# Varying an antibody Fv against UPF0235 protein PAM7971_00148

The target was UPF0235 protein PAM7971_00148, from Rhodobacterales.

Target sequence: MSNTALSDKDKLQADLRAAVQENTVHVRVTPKASRNAVLMQDGAVRVYVTCVPENGKATKEVVKLLAKTLGVSKSQIALLRGAISRDKVFQITGL

Starting Fv, numbered sequentially along each chain: VH: QVQLVQSGAEVKKPGASVKVSCKASGYTFTRLLIHWVRQAPGQGLEWMGYINPADDLIKYNEKFRGKATMTSDTSASTAYMELSSLRSDDTAVYYCARQDDKGYELDYWGQGTTVTVSS VL: DIVMTQSPSTLSASVGDRVTITCKASQDIKKYLAWYQQKPGKAPKLLISDASKLQSGVPSRFSGSGSGTEFTLTISSLQPDDFATYFCQQTYTVPTTFGQGTKLEIK

Predicted complex (target, then binder):
Amino acid sequence: MSNTALSDKDKLQADLRAAVQENTVHVRVTPKASRNAVLMQDGAVRVYVTCVPENGKATKEVVKLLAKTLGVSKSQIALLRGAISRDKVFQITGL
Amino acid sequence: QVQLVQSGAEVKKPGASVKVSCKASGYTFTRLLIHWVRQAPGQGLEWMGYINPADDLIKYNEKFRGKATMTSDTSASTAYMELSSLRSDDTAVYYCARQDDKGYELDYWGQGTTVTVSS
Amino acid sequence: DIVMTQSPSTLSASVGDRVTITCKASQDIKKYLAWYQQKPGKAPKLLISDASKLQSGVPSRFSGSGSGTEFTLTISSLQPDDFATYFCQQTYTVPTTFGQGTKLEIK
Repeated sequence: MSNTALSDKDKLQADLRAAVQENTVHVRVTPKASRNAVLMQDGAVRVYVTCVPENGKATKEVVKLLAKTLGVSKSQIALLRGAISRDKVFQITGL
Repeated sequence: QVQLVQSGAEVKKPGASVKVSCKASGYTFTRLLIHWVRQAPGQGLEWMGYINPADDLIKYNEKFRGKATMTSDTSASTAYMELSSLRSDDTAVYYCARQDDKGYELDYWGQGTTVTVSS
Repeated sequence: DIVMTQSPSTLSASVGDRVTITCKASQDIKKYLAWYQQKPGKAPKLLISDASKLQSGVPSRFSGSGSGTEFTLTISSLQPDDFATYFCQQTYTVPTTFGQGTKLEIK
């Protein structure tokens, strides 16, 4: 068997799952990024989206990226706070 | 002068469907979530879910998944909720409400739409 | 789901009275609690957010307090316009849930 140690993707998933506390995660969103990405910095979750900066339009893409990174369905994610803010709080269930 | 104006009362038979409208004015419709809340006779308030008009992100209360379908039309600044396969216990007042930008606090409400399901 | 339990279910009081309505959460919801007023045939009106933050245009005789699992709404000097049903709402987690209501009646 080839090496099954954690890939960068697997490590990101594990780190993001660890950042979820009491079924919630705080993220900082940067719109108009060059690419869609999820990054961990000092336990903080940063989400970069290529979408326009208009309030609300980026949230669906953030949910899609979080679901992909966490390995969960989008239906397990709800926006709790920060509909028009770059600082958002999501509920994540079923981890 | 934020205002949410809902469609009028409906009387339906079991098995029918109903579509309630909620027209928003006095703010930019796509900036804030629209929630739906029901109040059955003799009962309190029950949250049904939200829609984000900007990108159609929807979250249902799982109790109402399959019963309720939420949509919006940004060109008309109008949110909709359709209830399917109506039963007598779907009899209630249905409210649309706008989310405050800081949480699930609902700062402006429609006048309510009474849906009565009777045989 | 988080269950919100209000007490009392009905409260009779006179104009000028100080009244207190209690809301208990089935688990710790921090400060994430809102209060609403509803008059017959009308939609609820948001009074208080984050347990204690009075909404713009709400009279200062209304106040809220509490954190964790126990919260109160206080009306310091009851006015005729205050006879209504009051609901709490936890805004901590999905699904957001409401208390069953407290009907405030004229004595």

Every structure described here, and every gain, loss or tie in binding, was computed rather than measured.

## Heavy-chain R31Y and light-chain T91V

The first design made two changes to the starting template. Heavy-chain R31, in CDR-H1, grazed target N55 and I84, while light-chain T91, in CDR-L3, hydrogen-bonded through its backbone to target R81. Modeled together, R31Y and T91V appeared to impair binding.

No reliable pose emerged, and neither change could be blamed alone. The template stayed as it was.

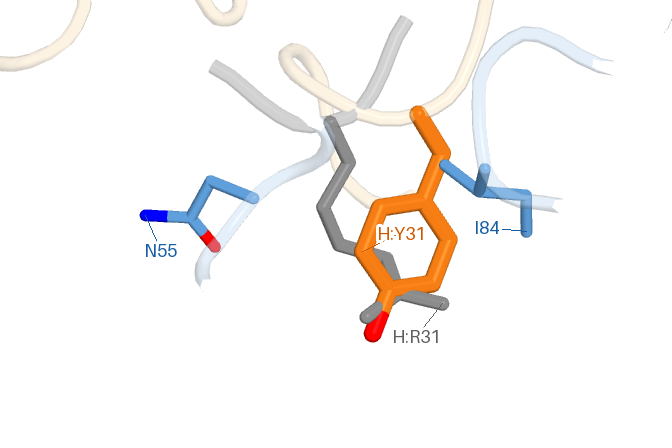
Heavy-chain R31Y beside target N55 and I84, with the old side chain gray, the new one orange and target residues blue. The close-ups each come from a single predicted structure, whose polar contacts are dashed; the discussion ignores those that don't recur across predictions.

## Heavy-chain Y50W

Heavy-chain Y50, in CDR-H2, hydrogen-bonded to the backbone of target L79. The Y50W substitution reduced predicted affinity and was dropped.

The complex could not be modeled with confidence. Tryptophan is bulkier and lacks tyrosine's hydroxyl, so it may have been unable to make the same bond.

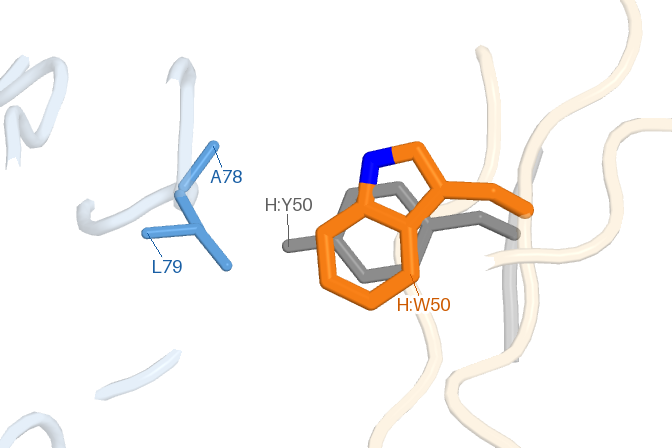
Heavy-chain Y50W with target A78 and L79.

## Heavy-chain K102S and light-chain Y92R

Heavy-chain K102, in CDR-H3, only brushed target R81, and light-chain Y92, in CDR-L3, hydrogen-bonded to target E22. The computed outcome of K102S with Y92R was a more stable complex, and this design became the template.

The serine remained marginal, but the arginine formed a salt bridge with target E22. Elsewhere, heavy-chain D55 gained a hydrogen bond to the backbone of target T59 and lost the one from its own backbone to target K60. Charge pairing was a plausible source of the gain, although neither change was tested alone.

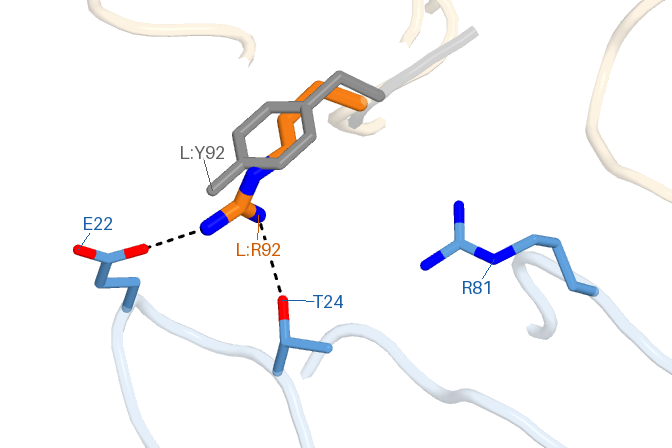
Light-chain Y92R with target E22, T24 and R81.

## Heavy-chain R31L

In the new template, heavy-chain R31 rested against target I84. When the binder carried R31L, its predicted affinity fell sharply, and the change was discarded.

There was no trustworthy pose to inspect. Leucine might seem a natural partner for isoleucine, but this position may have needed a polar group.

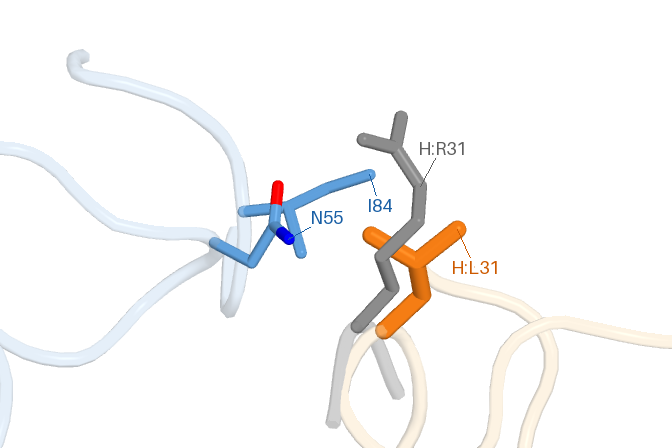
Heavy-chain R31L near target N55 and I84.

## Heavy-chain Y50K and light-chain Y32E

This design replaced heavy-chain Y50, which bonded to the backbone of target L79, and light-chain Y32, in CDR-L1, which lay against target R81. Together, Y50K and Y32E were expected to weaken binding greatly, so both tyrosines stayed.

Glutamate could in principle pair with target R81, but no dependable pose supported that idea. Losing either aromatic side chain might have been responsible.

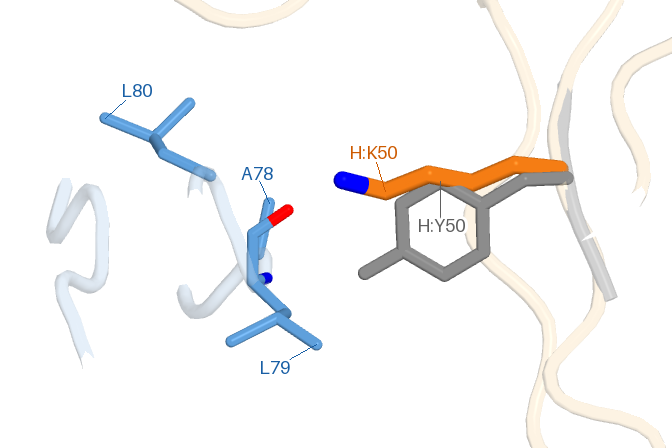
Heavy-chain Y50K, laid onto the earlier design's pose, with target A78, L79 and L80.

## Heavy-chain R31L and L57I

Heavy-chain R31 contacted target I84, while heavy-chain L57, in CDR-H2, packed against T59, K60 and V63 on a target helix. The model combining R31L and L57I suggested severely impaired binding, and the template was retained.

The pose was again uncertain. Because R31L had already caused a large predicted loss alone, this design said little about isoleucine at heavy-chain position 57.

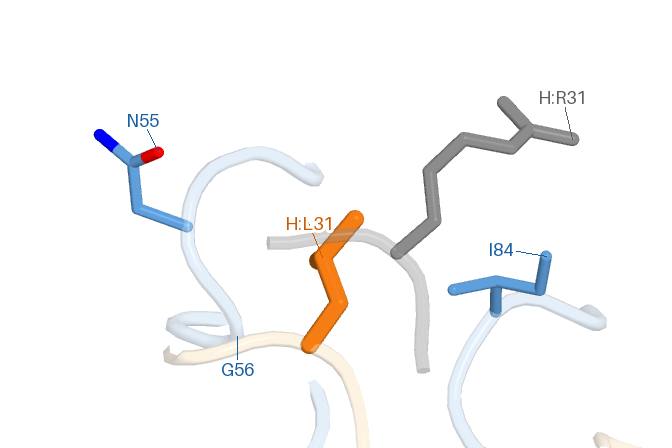
Heavy-chain R31L with target N55, G56 and I84.

## Heavy-chain Y104L

Heavy-chain Y104, in CDR-H3, met a target strand, hydrogen-bonding to the backbone of L79 and leaning on L80. The Y104L substitution greatly enhanced predicted affinity and entered the template.

Leucine gave up the hydrogen bond but kept the hydrophobic contact with target L80. Heavy-chain Q99 and D101 gained hydrogen bonds to the target backbone at L80 and G82, respectively, while light-chain Y32 lost its packing against target R81. The smaller side chain probably let the loop settle into a better fit, repaying the bond it gave up.

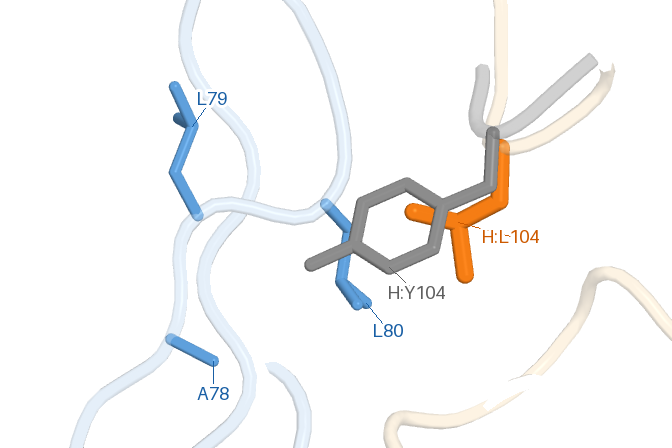
Heavy-chain Y104L beside target A78, L79 and L80.

## Heavy-chain D55T

Heavy-chain D55, in CDR-H2, lay against target K57 and K60 and hydrogen-bonded to the backbone of target T59 and K60. The predicted outcome of D55T was a much less stable complex, so aspartate stayed.

Threonine kept only the packing against target K60, and contacts shifted elsewhere, including the loss of one between heavy-chain L33 and target L79. Aspartate likely suited this spot because its carboxylate can accept backbone hydrogen bonds near the start of a helix while complementing the nearby lysines.

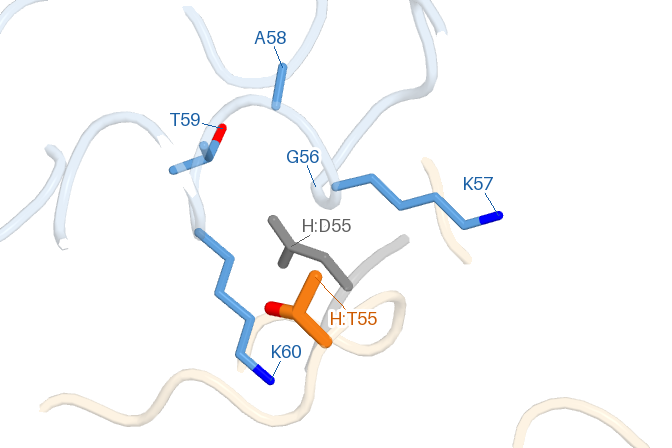
Heavy-chain D55T with the target stretch from G56 to K60.

## Heavy-chain Y50A

Heavy-chain Y50 still bonded to the backbone of target L79. With Y50A in the binder, computed affinity dropped steeply, and the change was set aside.

Alanine made no lasting target contact. Heavy-chain L33, D55 and L57 also lost their packing against target L79, K57 and T59, respectively, though heavy-chain D101 gained contact with target I84. With both larger and smaller replacements faring poorly, tyrosine seemed to offer a particular reach and hydroxyl placement that also steadied its neighbors.

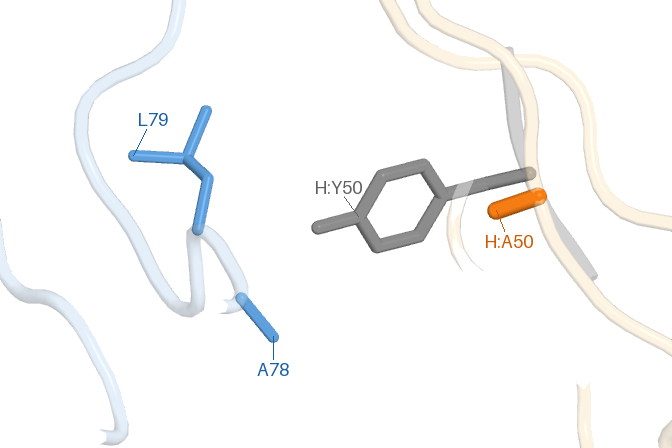
Heavy-chain Y50A near target A78 and L79.

## Heavy-chain L104I

Heavy-chain L104 sat against target L80. Changing it to its isomer, L104I, was expected to weaken binding, and leucine was kept.

Isoleucine scarcely reached target L80. Heavy-chain L33 lost its packing against target L79, although light-chain Y32 regained target R81. Branching closer to the backbone probably put the hydrophobic bulk where it was less useful.

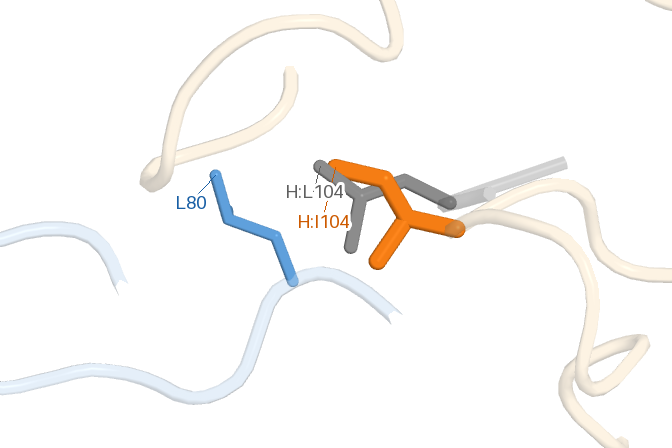
Heavy-chain L104I with target L80.

## Heavy-chain L57R

Heavy-chain L57 covered target T59, K60 and V63. When L57R was modeled, it appeared to impair binding badly, and it was not carried forward.

Arginine kept the contact with target V63 and found hydrogen bonds to the backbone of target K74 and I77, but let go of the other helix residues. Heavy-chain K59 lost its bond to the backbone of target S75, and heavy-chain L33 and D55 lost packing too. The new bonds apparently could not make up for the disturbed fit.

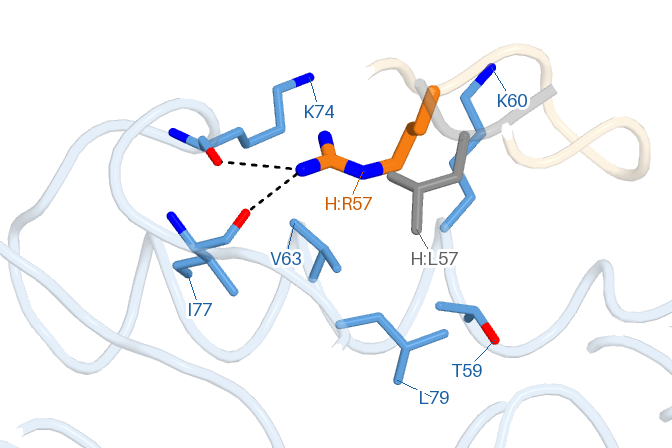
Heavy-chain L57R among target T59, K60, V63, K74, I77 and L79.

## Heavy-chain D100P

Heavy-chain D100, in CDR-H3, had no persistent contact with the target. The D100P substitution enhanced predicted affinity and joined the template.

Proline made no steady contact either, but neighboring heavy-chain D101 shifted. It traded a hydrogen bond to the backbone of target G82 and packing against target A83 for packing against target I84 and a bond to that residue's backbone. Light-chain Y32 also returned to target R81. Proline restricts the backbone, so it may have favored a loop shape suited to the target.

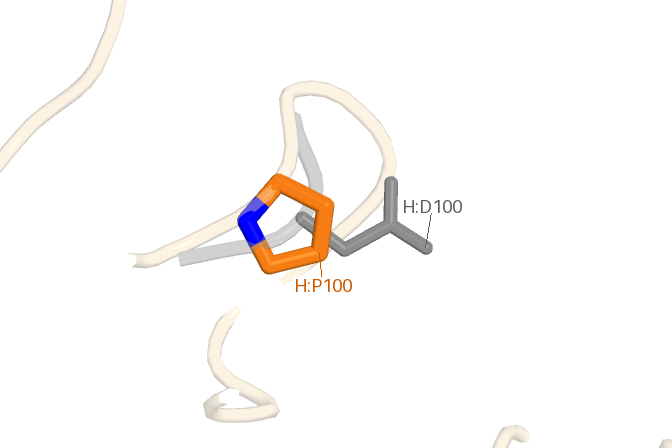
Heavy-chain D100P, with no target residue close enough to be drawn.

## Heavy-chain R31F

Heavy-chain R31 now packed against both N55 and I84 of the target. The computed outcome of R31F was a less stable complex, so arginine remained.

Phenylalanine touched the same residues, leaving the loss unexplained by contacts. As with leucine, a nonpolar side chain may have been a poor match for these partly polar surroundings.

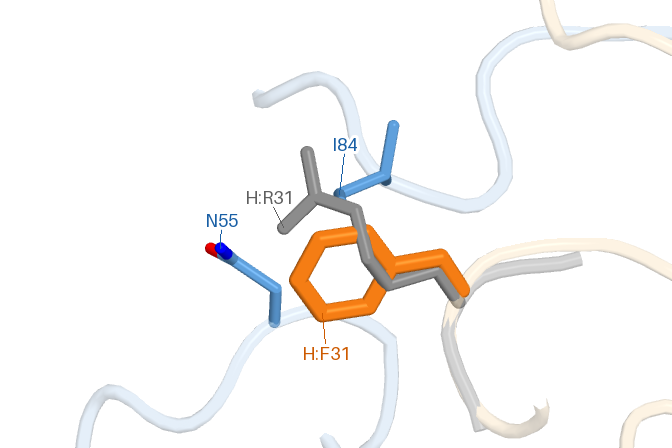
Heavy-chain R31F beside target N55 and I84.

## Heavy-chain R31T

The next design put a small polar residue at the same site, where heavy-chain R31 met target N55 and I84. When the binder carried R31T, predicted affinity held roughly steady, and the template was unchanged.

Threonine preserved both contacts. Set against leucine and phenylalanine, it suggested that polarity mattered more here than arginine's length or charge.

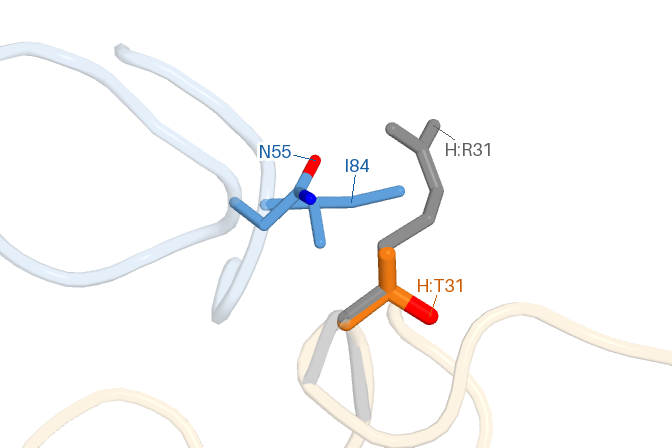
Heavy-chain R31T with target N55 and I84.

## Heavy-chain D56T

Heavy-chain D56, in CDR-H2, made only glancing contact with target K60. D56T was expected to leave binding about as it was, and it was not adopted.

Threonine formed a hydrogen bond to target K60. That bond may simply have replaced a loose attraction between opposite charges.

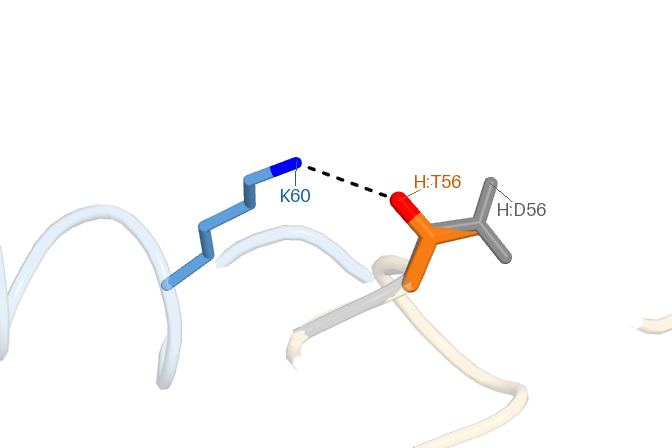
Heavy-chain D56T near target K60.

## Light-chain V94I

Light-chain V94, in CDR-L3, rested on target A78 and hydrogen-bonded through its backbone to target Q91. In the model, V94I appeared to leave binding essentially unaffected, so valine stayed.

Isoleucine reproduced both interactions, and its extra carbon apparently found little more to touch.

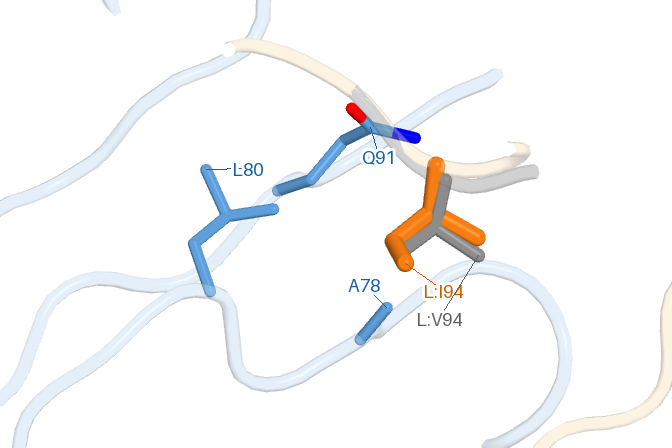
Light-chain V94I with target A78, L80 and Q91.

## Light-chain T93V

Light-chain T93, also in CDR-L3, skimmed target L80 and Q91. The T93V substitution was about neutral for predicted affinity and was left out.

The similarly shaped valine packed against target Q91, a contact seemingly too modest to matter.

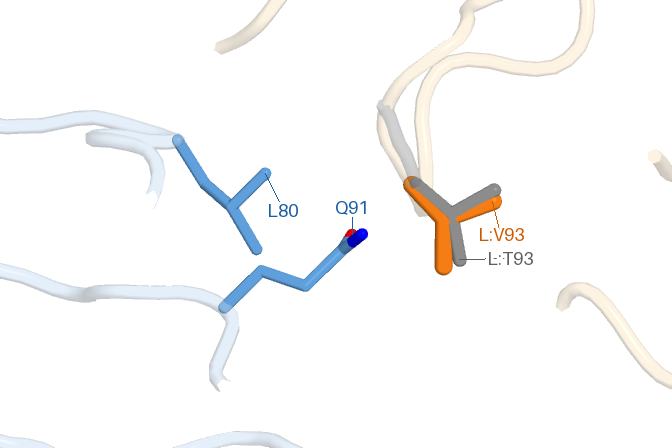
Light-chain T93V beside target L80 and Q91.

## Heavy-chain D100P, K102S and Y104L with light-chain Y92R

The best design overall combined heavy-chain D100P, K102S and Y104L with light-chain Y92R. It was predicted to bind far better than the starting Fv, and its interface was modeled with confidence.

Final sequence: VH: QVQLVQSGAEVKKPGASVKVSCKASGYTFTRLLIHWVRQAPGQGLEWMGYINPADDLIKYNEKFRGKATMTSDTSASTAYMELSSLRSDDTAVYYCARQPDSGLELDYWGQGTTVTVSS VL: DIVMTQSPSTLSASVGDRVTITCKASQDIKKYLAWYQQKPGKAPKLLISDASKLQSGVPSRFSGSGSGTEFTLTISSLQPDDFATYFCQQTRTVPTTFGQGTKLEIK

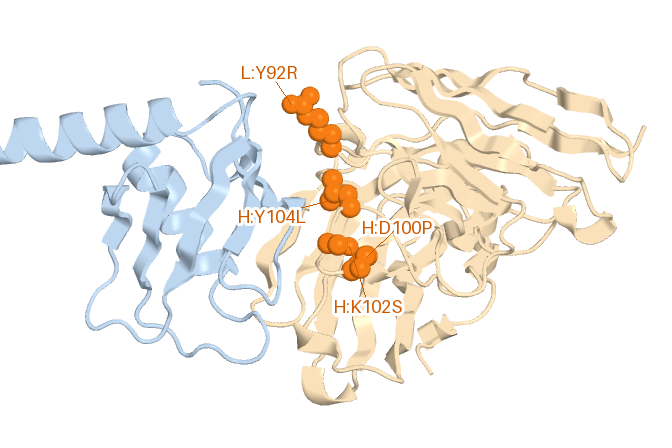
The whole final complex, with the target pale blue, the binder pale orange and the side chains that differ from the start as orange spheres.

## What this target wants from a binder

Along the target strand around L79 and L80, the predictions favored tyrosine at heavy-chain position 50 to bond with the backbone, and leucine at heavy-chain position 104 for hydrophobic packing. Heavy-chain L33 and Q99 and light-chain V94 added contacts to the same strand. At the target helix, the preferred residues were aspartate at heavy-chain position 55, facing backbone groups and lysines, and leucine at heavy-chain position 57.

The predictions also favored proline at heavy-chain position 100, probably for loop shape, and a polar residue such as arginine or threonine at heavy-chain position 31. Light-chain K30 and R92 offered positive charge to target E22, though R92 was only assessed together with heavy-chain K102S. Heavy-chain position 56 and light-chain positions 93 and 94 tolerated the modest changes tried.

On the heavy chain, the predictions argued against hydrophobic residues at 31, replacing the tyrosine at 50, threonine at 55, arginine at 57 and isoleucine at 104. Across the series, they seemed to reward the fit of a whole loop more than an extra hydrogen bond at the changed residue.